# Reading a minibinder's interface with transketolase, swap by swap

The starting design is a 64-residue, three-helix minibinder that rests its second and third helices against strands and loops of its target, a sequence from a Cyanophyceae transketolase.

Target sequence: MRLCSKLCSKLKLISILVPFWVLAPVGAHEIEISGNVAAMFHIEPNHNPKVGVPSKTWFALTRRGGQIIPLSQCNCQLAVYSLPQKSKTPLLKPSLSSLNVERYRGVPGATITFPQAGRYQLTLTGTPKSGANFQPFSLSYQVTVVR

Starting binder: MTEEEKYLLKQFDEYLEKNNSFDERGQELKDIILKKIKDENFEKVNAALFEIMLKLKKRKEAQQ

Backbone model:
């Protein structure tokens, strides 16, 4: 008893494979929330950094309620990974400094020089220093670097 | 908050409600709000922005 694929030819299933990854929004992660902490990521120029060009980068950290979280209250670290990630070791760990930008006072800032074109993940992590009132956080942002 | 600040926050909330996404136009609206807010209302506007963005996040999570 060999029921062959004769019945399969009667079922012309039109499988419309729409590539999901082509329609996914890109660069929609300027604001991310982790617990009661939000960060607005900015990188110059116009979120379009170029290989070998020092890019001013900053993170407008706020807690729920709208208060600024300055770098001085944060054990903050910035790590840069190339994507797809091949190592747990960051490609770069830029030094953070305190910046006054727009109406944000004393927020974490860095200058980042990307060595190659490609996609990167920037991960800001932080824990409160003594007396600061915010939850530990980990926030990530993806950026594309061109020549 | 000023009436302009309230209006802009309402426009942003309505935009995200209709589009169920924070996209390039949403970023433009947010940038307008941040540029136009008065210093004395800065924390209140940031608090409102946080709640609007949290609502979007929760709505997107509920749709999965």

On binder helix 3, Phe50 lies among target Ile33, Asn36, Val37, Ala38, Arg63 and Arg64, and Phe42 meets target Ile68, Arg103 and Tyr104. Binder Asp39 and Glu51 form salt bridges with target Arg103 and Arg64, respectively, while helix 2 crosses target Met40.

All structures and outcomes here come from computation, not from experiment. Each variant is built on, and compared with, the best design so far, called the reference.

## 1. Gln11Glu, Ile37Ala and Leu49Phe

Binder Gln11 in helix 1 and Leu49 in helix 3 have no lasting target contact, while loop residue Ile37 makes a backbone hydrogen bond to target Arg103. One would expect this variant to bind more tightly than the start, and it becomes the reference.

Ala37 keeps the bond, which needs no particular side chain, and Glu11 and Phe49 find no steady partner. The binder shifts, bringing its Phe22 against target His29 and Glu30 and its Asn46 into a hydrogen bond with target Tyr104. No single swap can be credited.

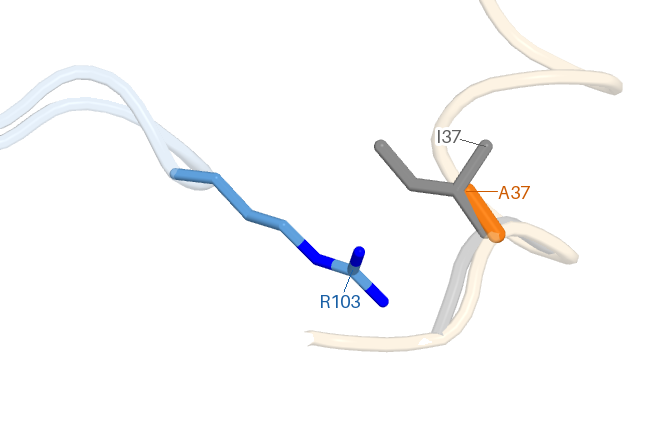
Ile37Ala beside target Arg103, with the old binder laid onto the new pose, the old side chain gray, the new one orange and the target blue. The close-ups each come from a single predicted structure, whose polar contacts are dashed; a bond that most other predictions lack is treated as absent in the text.

## 2. Glu24Tyr

Binder Glu24, in helix 2, makes no consistent contact with the target. Set against the reference, the tyrosine variant is predicted to bind far more weakly.

Tyr24 has no partner either, but the binder moves: its Phe22 leaves target His29 and Glu30, and its Leu34 leaves target Tyr104. Other contacts form, including a salt bridge from binder Lys30 to target Glu102. Nothing at position 24 itself explains the loss.

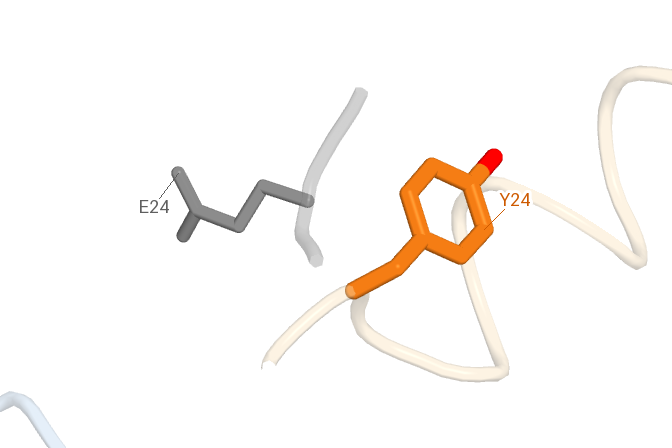
Glu24Tyr, with the old binder overlaid on the new pose and no target residue near enough to draw.

## 3. Phe22Tyr

Binder loop residue Phe22 rests against target His29, Glu30 and Ile31. With Phe22Tyr, predicted affinity decreases.

Tyr22 holds none of those contacts, and in the altered pose binder Asn46 hydrogen-bonds to target Thr62. The added hydroxyl may be hard to accommodate where the plain ring sits.

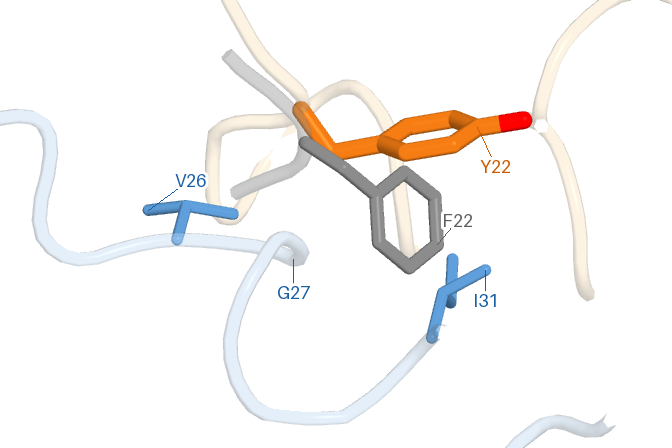
Phe22Tyr near target Val26, Gly27 and Ile31, with the old binder overlaid on the new pose.

## 4. Phe22Thr

The same ring, lying on target His29, Glu30 and Ile31, now gives way to a small polar side chain. This variant is expected to bind far more weakly than the reference.

Thr22 loses those contacts, although the repositioned binder puts its Lys30 against target His42 and bonds its Asn46 to target Thr62. Together, the two swaps suggest that position 22 benefits from both bulk and a nonpolar surface.

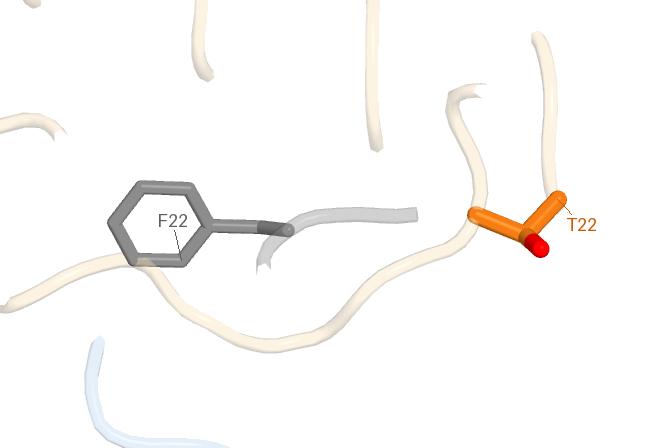
Phe22Thr, with the old binder overlaid on the new pose and no target residue within drawing range.

## 5. Lys30Val, Asp39Thr and Leu54Glu

Binder Lys30, in helix 2, touches target Met40. In helix 3, Asp39 pairs with target Arg103 and Leu54 leans on target Ile33. Between variant and reference, the variant is the weaker predicted binder.

The pose changes, with Val30 touching target Ile31 and Met40, Thr39 hydrogen-bonding to target Arg103, and Glu54 forming a salt bridge with target Arg64. The new charge pair may not repay the loss of the old one and of leucine's packing, but the effects cannot be separated.

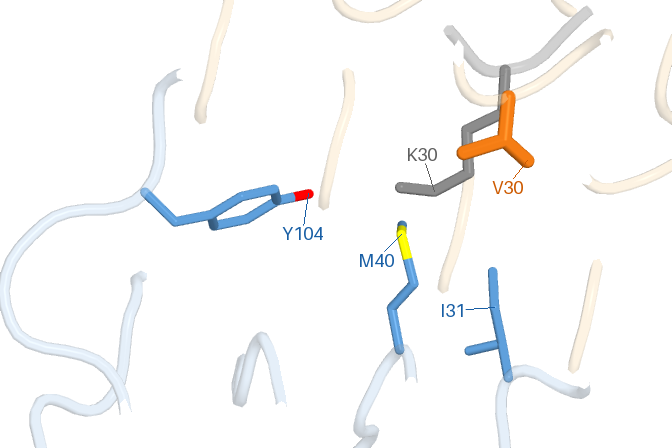
Lys30Val with target Ile31, Met40 and Tyr104.

## 6. Ala37Tyr, Met53Phe and Leu54Val

Binder Ala37 bonds through its backbone to target Arg103, while Met53 and Leu54 in helix 3 contact target Ile31 and Ile33, respectively. As a result of these swaps, computed affinity falls.

Tyr37 adds packing and another hydrogen bond to target Arg103, Phe53 also reaches target Met40, and Val54 stays on target Ile33. However, binder Phe22 loses target Glu30 and binder Leu34 loses target Tyr104. The local gains perhaps come at the expense of fit elsewhere.

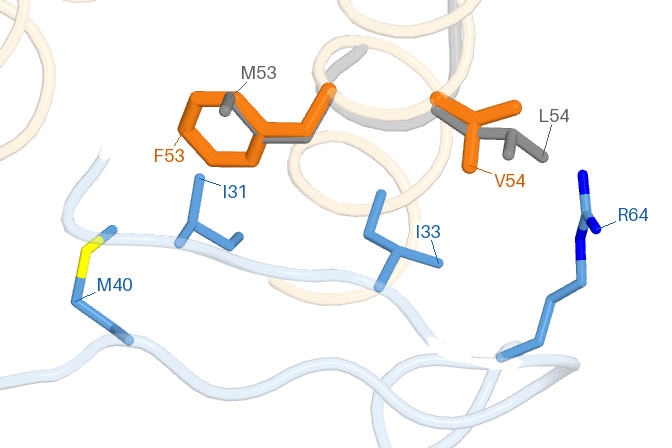
Met53Phe and Leu54Val with target Ile31, Ile33, Met40 and Arg64.

## 7. Phe22Thr, Glu43Asn and Phe50Leu

Binder Phe22 covers target His29 to Ile31, Glu43 in helix 3 grazes target Gly65 to Gln67, and Phe50 fills the site around target Ile33, Ala38 and Arg64. One would expect much weaker binding than for the reference.

The variant cannot be placed reliably, so its contacts are unknown. Phe22Thr is already very costly alone, which leaves the effect of the other swaps open.

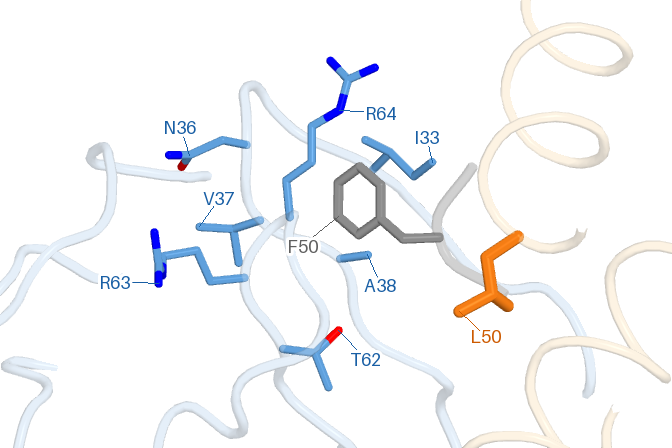
Phe50Leu, laid onto the reference pose, among target residues including Ile33, Val37, Ala38 and Arg64.

## 8. Lys30Phe

Binder Lys30 lays its long, charged side chain against Met40 on a target strand. In this comparison, the variant is predicted to bind more tightly, and it becomes the reference.

Phe30 stays on target Met40. As the binder resettles, its Phe49 reaches target Ile31, while its Phe22 leaves target His29 and its Asn46 loses the bond to target Tyr104. Aromatic rings pack well against methionine, so the gain plausibly reflects a better match for the same partner.

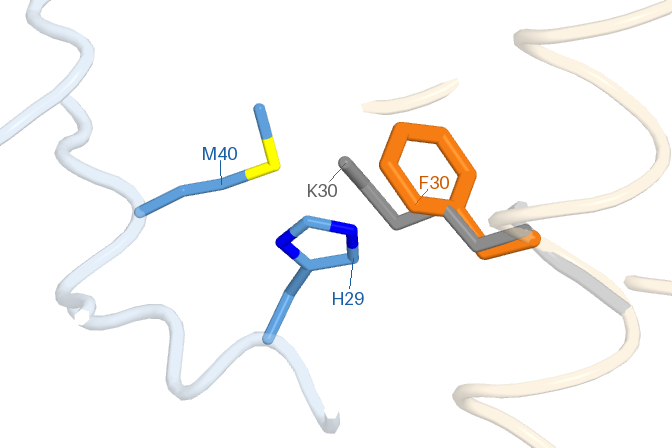
Lys30Phe with target His29 and Met40, the old binder overlaid on the new pose.

## 9. Arg25Asn, Phe30Asn and Phe50Gln

Binder Arg25, in helix 2, has no regular partner, Phe30 covers target Met40, and Phe50 sits between target Ile33 and Arg64. With these swaps, modelled affinity drops sharply.

No dependable pose emerges. Replacing interface rings with polar amides probably removes valuable nonpolar packing, though the share of each swap is unknown.

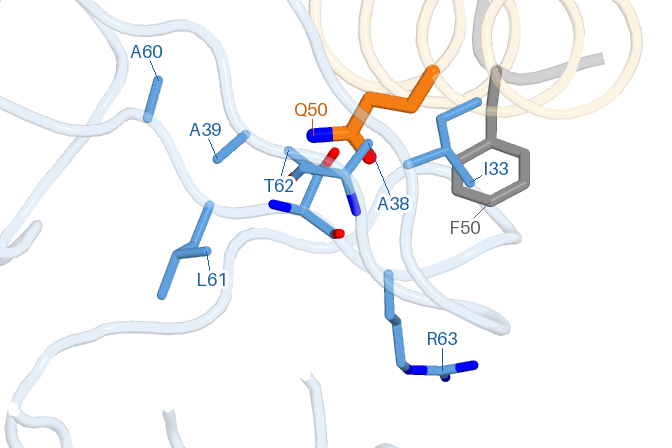
Phe50Gln, laid onto the reference pose, near target residues including Ile33, Ala38, Thr62 and Arg63.

## 10. Leu8Phe, Phe42Ala and Leu54Asn

Binder Leu8, in helix 1, has no steady target contact. Phe42 meets target Ile68, Arg103 and Tyr104, and Leu54 meets target Ile33. The variant is expected to bind far less tightly than the reference.

Its placement is too uncertain to read contacts from. Alanine cannot fill a ring's space and asparagine is a poor partner for isoleucine, so either or both could contribute.

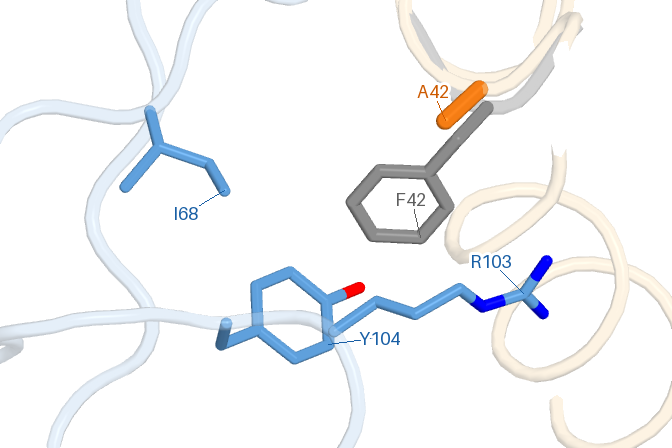
Phe42Ala, laid onto the reference pose, with target Ile68, Arg103 and Tyr104.

## 11. Asn41Asp

Binder Asn41 sits near the start of helix 3, without a lasting target contact. Against the reference, the aspartate variant is the tighter predicted binder, and it takes over as the reference.

Asp41 has no target partner either. Elsewhere, binder Gln27 gains hydrogen bonds to target His42 and the backbone of target Phe41, binder Asn46 regains target Tyr104, and binder Phe50 loses target Arg63. A negative charge often stabilizes the first turn of a helix, so an indirect effect is plausible but unproven.

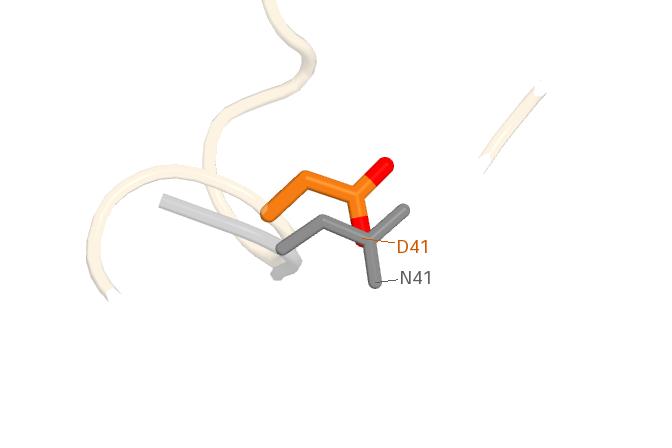
Asn41Asp, with no target residue close enough to draw.

## 12. Ala47Ile

Binder Ala47, in helix 3, sits against Gly65 in a target loop. As a result of Ala47Ile, predicted affinity decreases greatly.

Ile47 still touches that glycine, but binder Phe42 loses target Ile68, and binder Glu43 loses target Gly66 and Gln67. Farther along, binder Leu56 and Lys60 pick up target Glu32. The branched side chain likely acts as a wedge where the helix runs close to the target backbone.

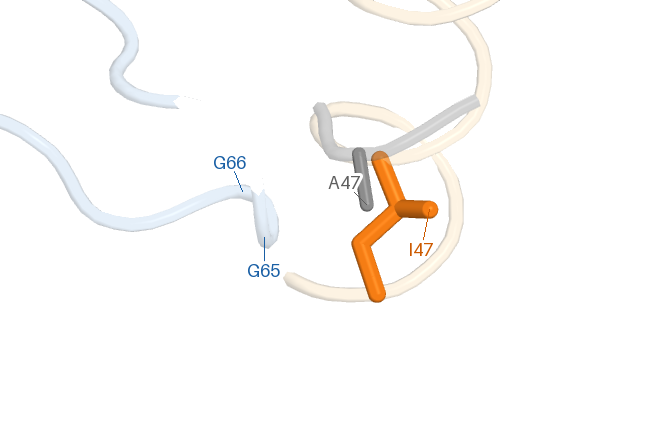
Ala47Ile with target Gly65 and Gly66.

## 13. Glu24Ile, Glu51Val and Lys57Asn

Binder Glu24 now brushes target Val26, Gly27, Asn46 and His47. In helix 3, Glu51 pairs with target Arg64 and Lys57 rests on target Ile33. One would expect this variant to bind much more weakly than the reference.

The binder shifts, Ile24 and Val51 have no steady partners, and Asn57 only skims target Ile33. The lost salt bridge may matter, but so may removing Glu24, whose replacement is also costly in variant 2.

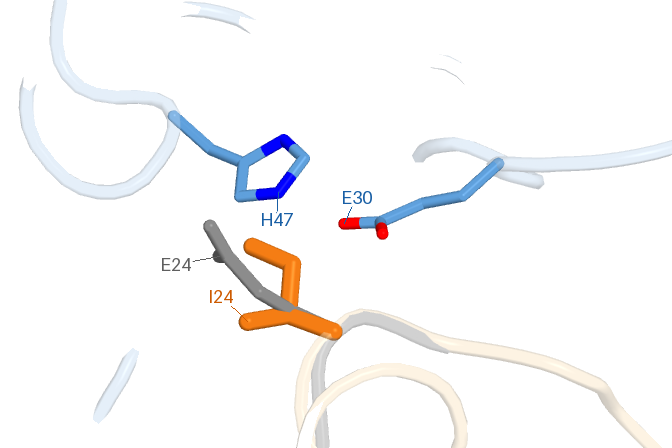
Glu24Ile with target Glu30 and His47, the old binder overlaid on the new pose.

## 14. Ser21Val, Asp39Ser and Lys57Ile

Binder loop residue Ser21 has no consistent contact, Asp39 pairs with target Arg103, and Lys57 lies on target Ile33. Compared with the reference, the variant comes out weaker in the prediction.

Val21 remains unengaged and Ile57 keeps target Ile33, but Ser39 hardly reaches target Arg103. Binder Gln27 also loses its hydrogen bonds, and binder Phe49 leaves target Ala38. As in variant 5, the missing salt bridge is a reasonable suspect, though neither variant isolates it.

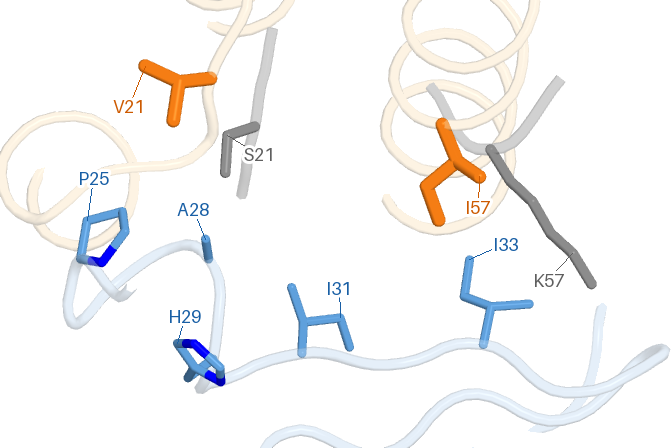
Lys57Ile and Ser21Val with target Pro25, Ala28, His29, Ile31 and Ile33.

## 15. Phe42Met, Glu43Gln and Phe50Tyr

Binder Phe42 contacts target Ile68, Arg103 and Tyr104, Glu43 lies along target Gly66 and Gln67, and Phe50 occupies its site around target Ala38. With these swaps, predicted affinity roughly holds, and the reference stays.

Met42 keeps target Arg103 and Tyr104, Gln43 hydrogen-bonds to the backbone of target Gly65, and Tyr50 adds target Thr62 and Arg63. In the adjusted pose, binder Gln27 loses its hydrogen bonds. These swaps largely preserve side-chain size, and gains may offset losses.

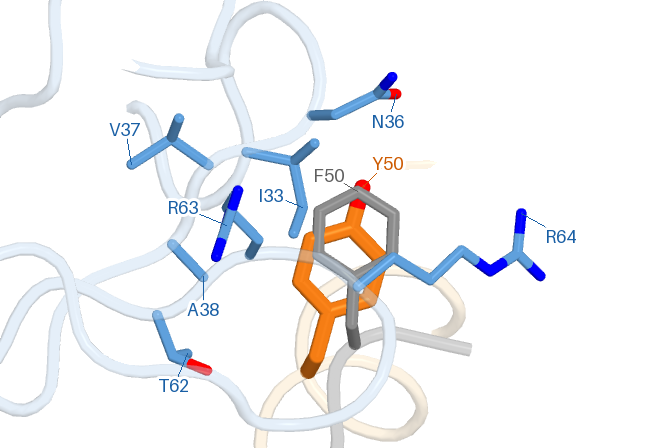
Phe50Tyr with target Ile33, Asn36, Val37, Ala38, Thr62, Arg63 and Arg64.

## 16. Lys35Ser

Binder Lys35, in helix 2, makes only glancing contact with target Arg103. The variant is expected to bind about as tightly as the reference, which is retained.

Ser35 touches that arginine just as lightly, suggesting that the lysine contributes little here.

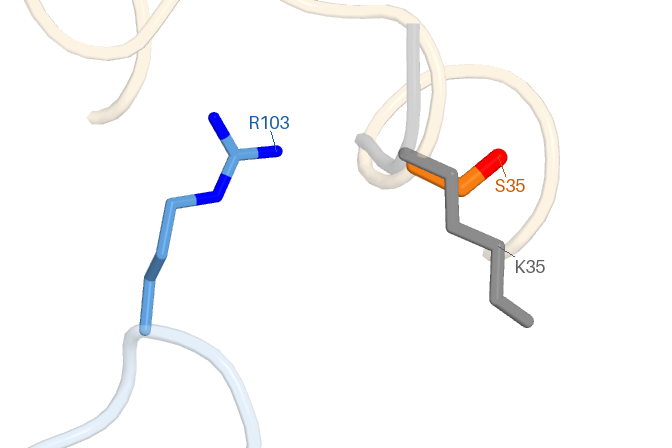
Lys35Ser beside target Arg103.

## The best design and what the target wants

Variant 11 is the best overall, carrying Gln11Glu, Lys30Phe, Ile37Ala, Asn41Asp and Leu49Phe. It is predicted to bind far better than the start, with a confidently modelled interface.

Final binder: MTEEEKYLLKEFDEYLEKNNSFDERGQELFDIILKKAKDEDFEKVNAAFFEIMLKLKKRKEAQQ

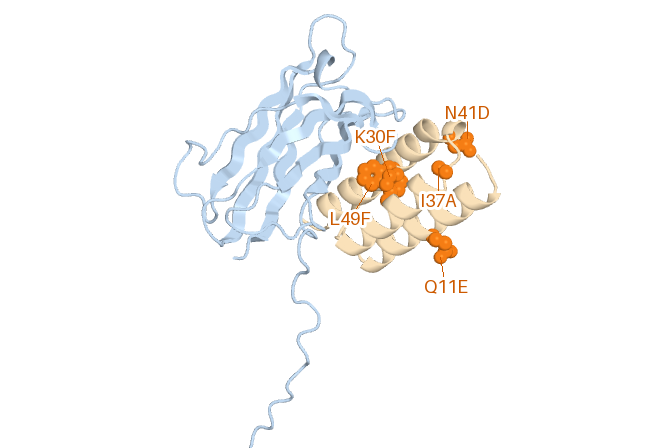
The whole final complex, with the target pale blue, the binder pale orange and side chains that differ from the start as orange spheres.

The predictions favor a binder that covers target Ile33, Ala38 and Met40 with nonpolar side chains, supplied here by Phe30, Phe49, Phe50, Met53 and Leu54. Single swaps support phenylalanine at binder position 30 and at loop position 22, which finally rests on target Glu32. Combined swaps suggest an aromatic ring at 50 and a sizeable nonpolar residue at 42.

Around this patch, the predictions favor a small residue at binder position 47, facing target Gly65, and acids at 24 and 41, whose effects seem indirect. More tentatively, they favor binder Asp39 and Glu51 opposite target Arg103 and Arg64. They argue against bulk at 47, tyrosine or threonine at 22, and stripping the central rings down to small or polar side chains.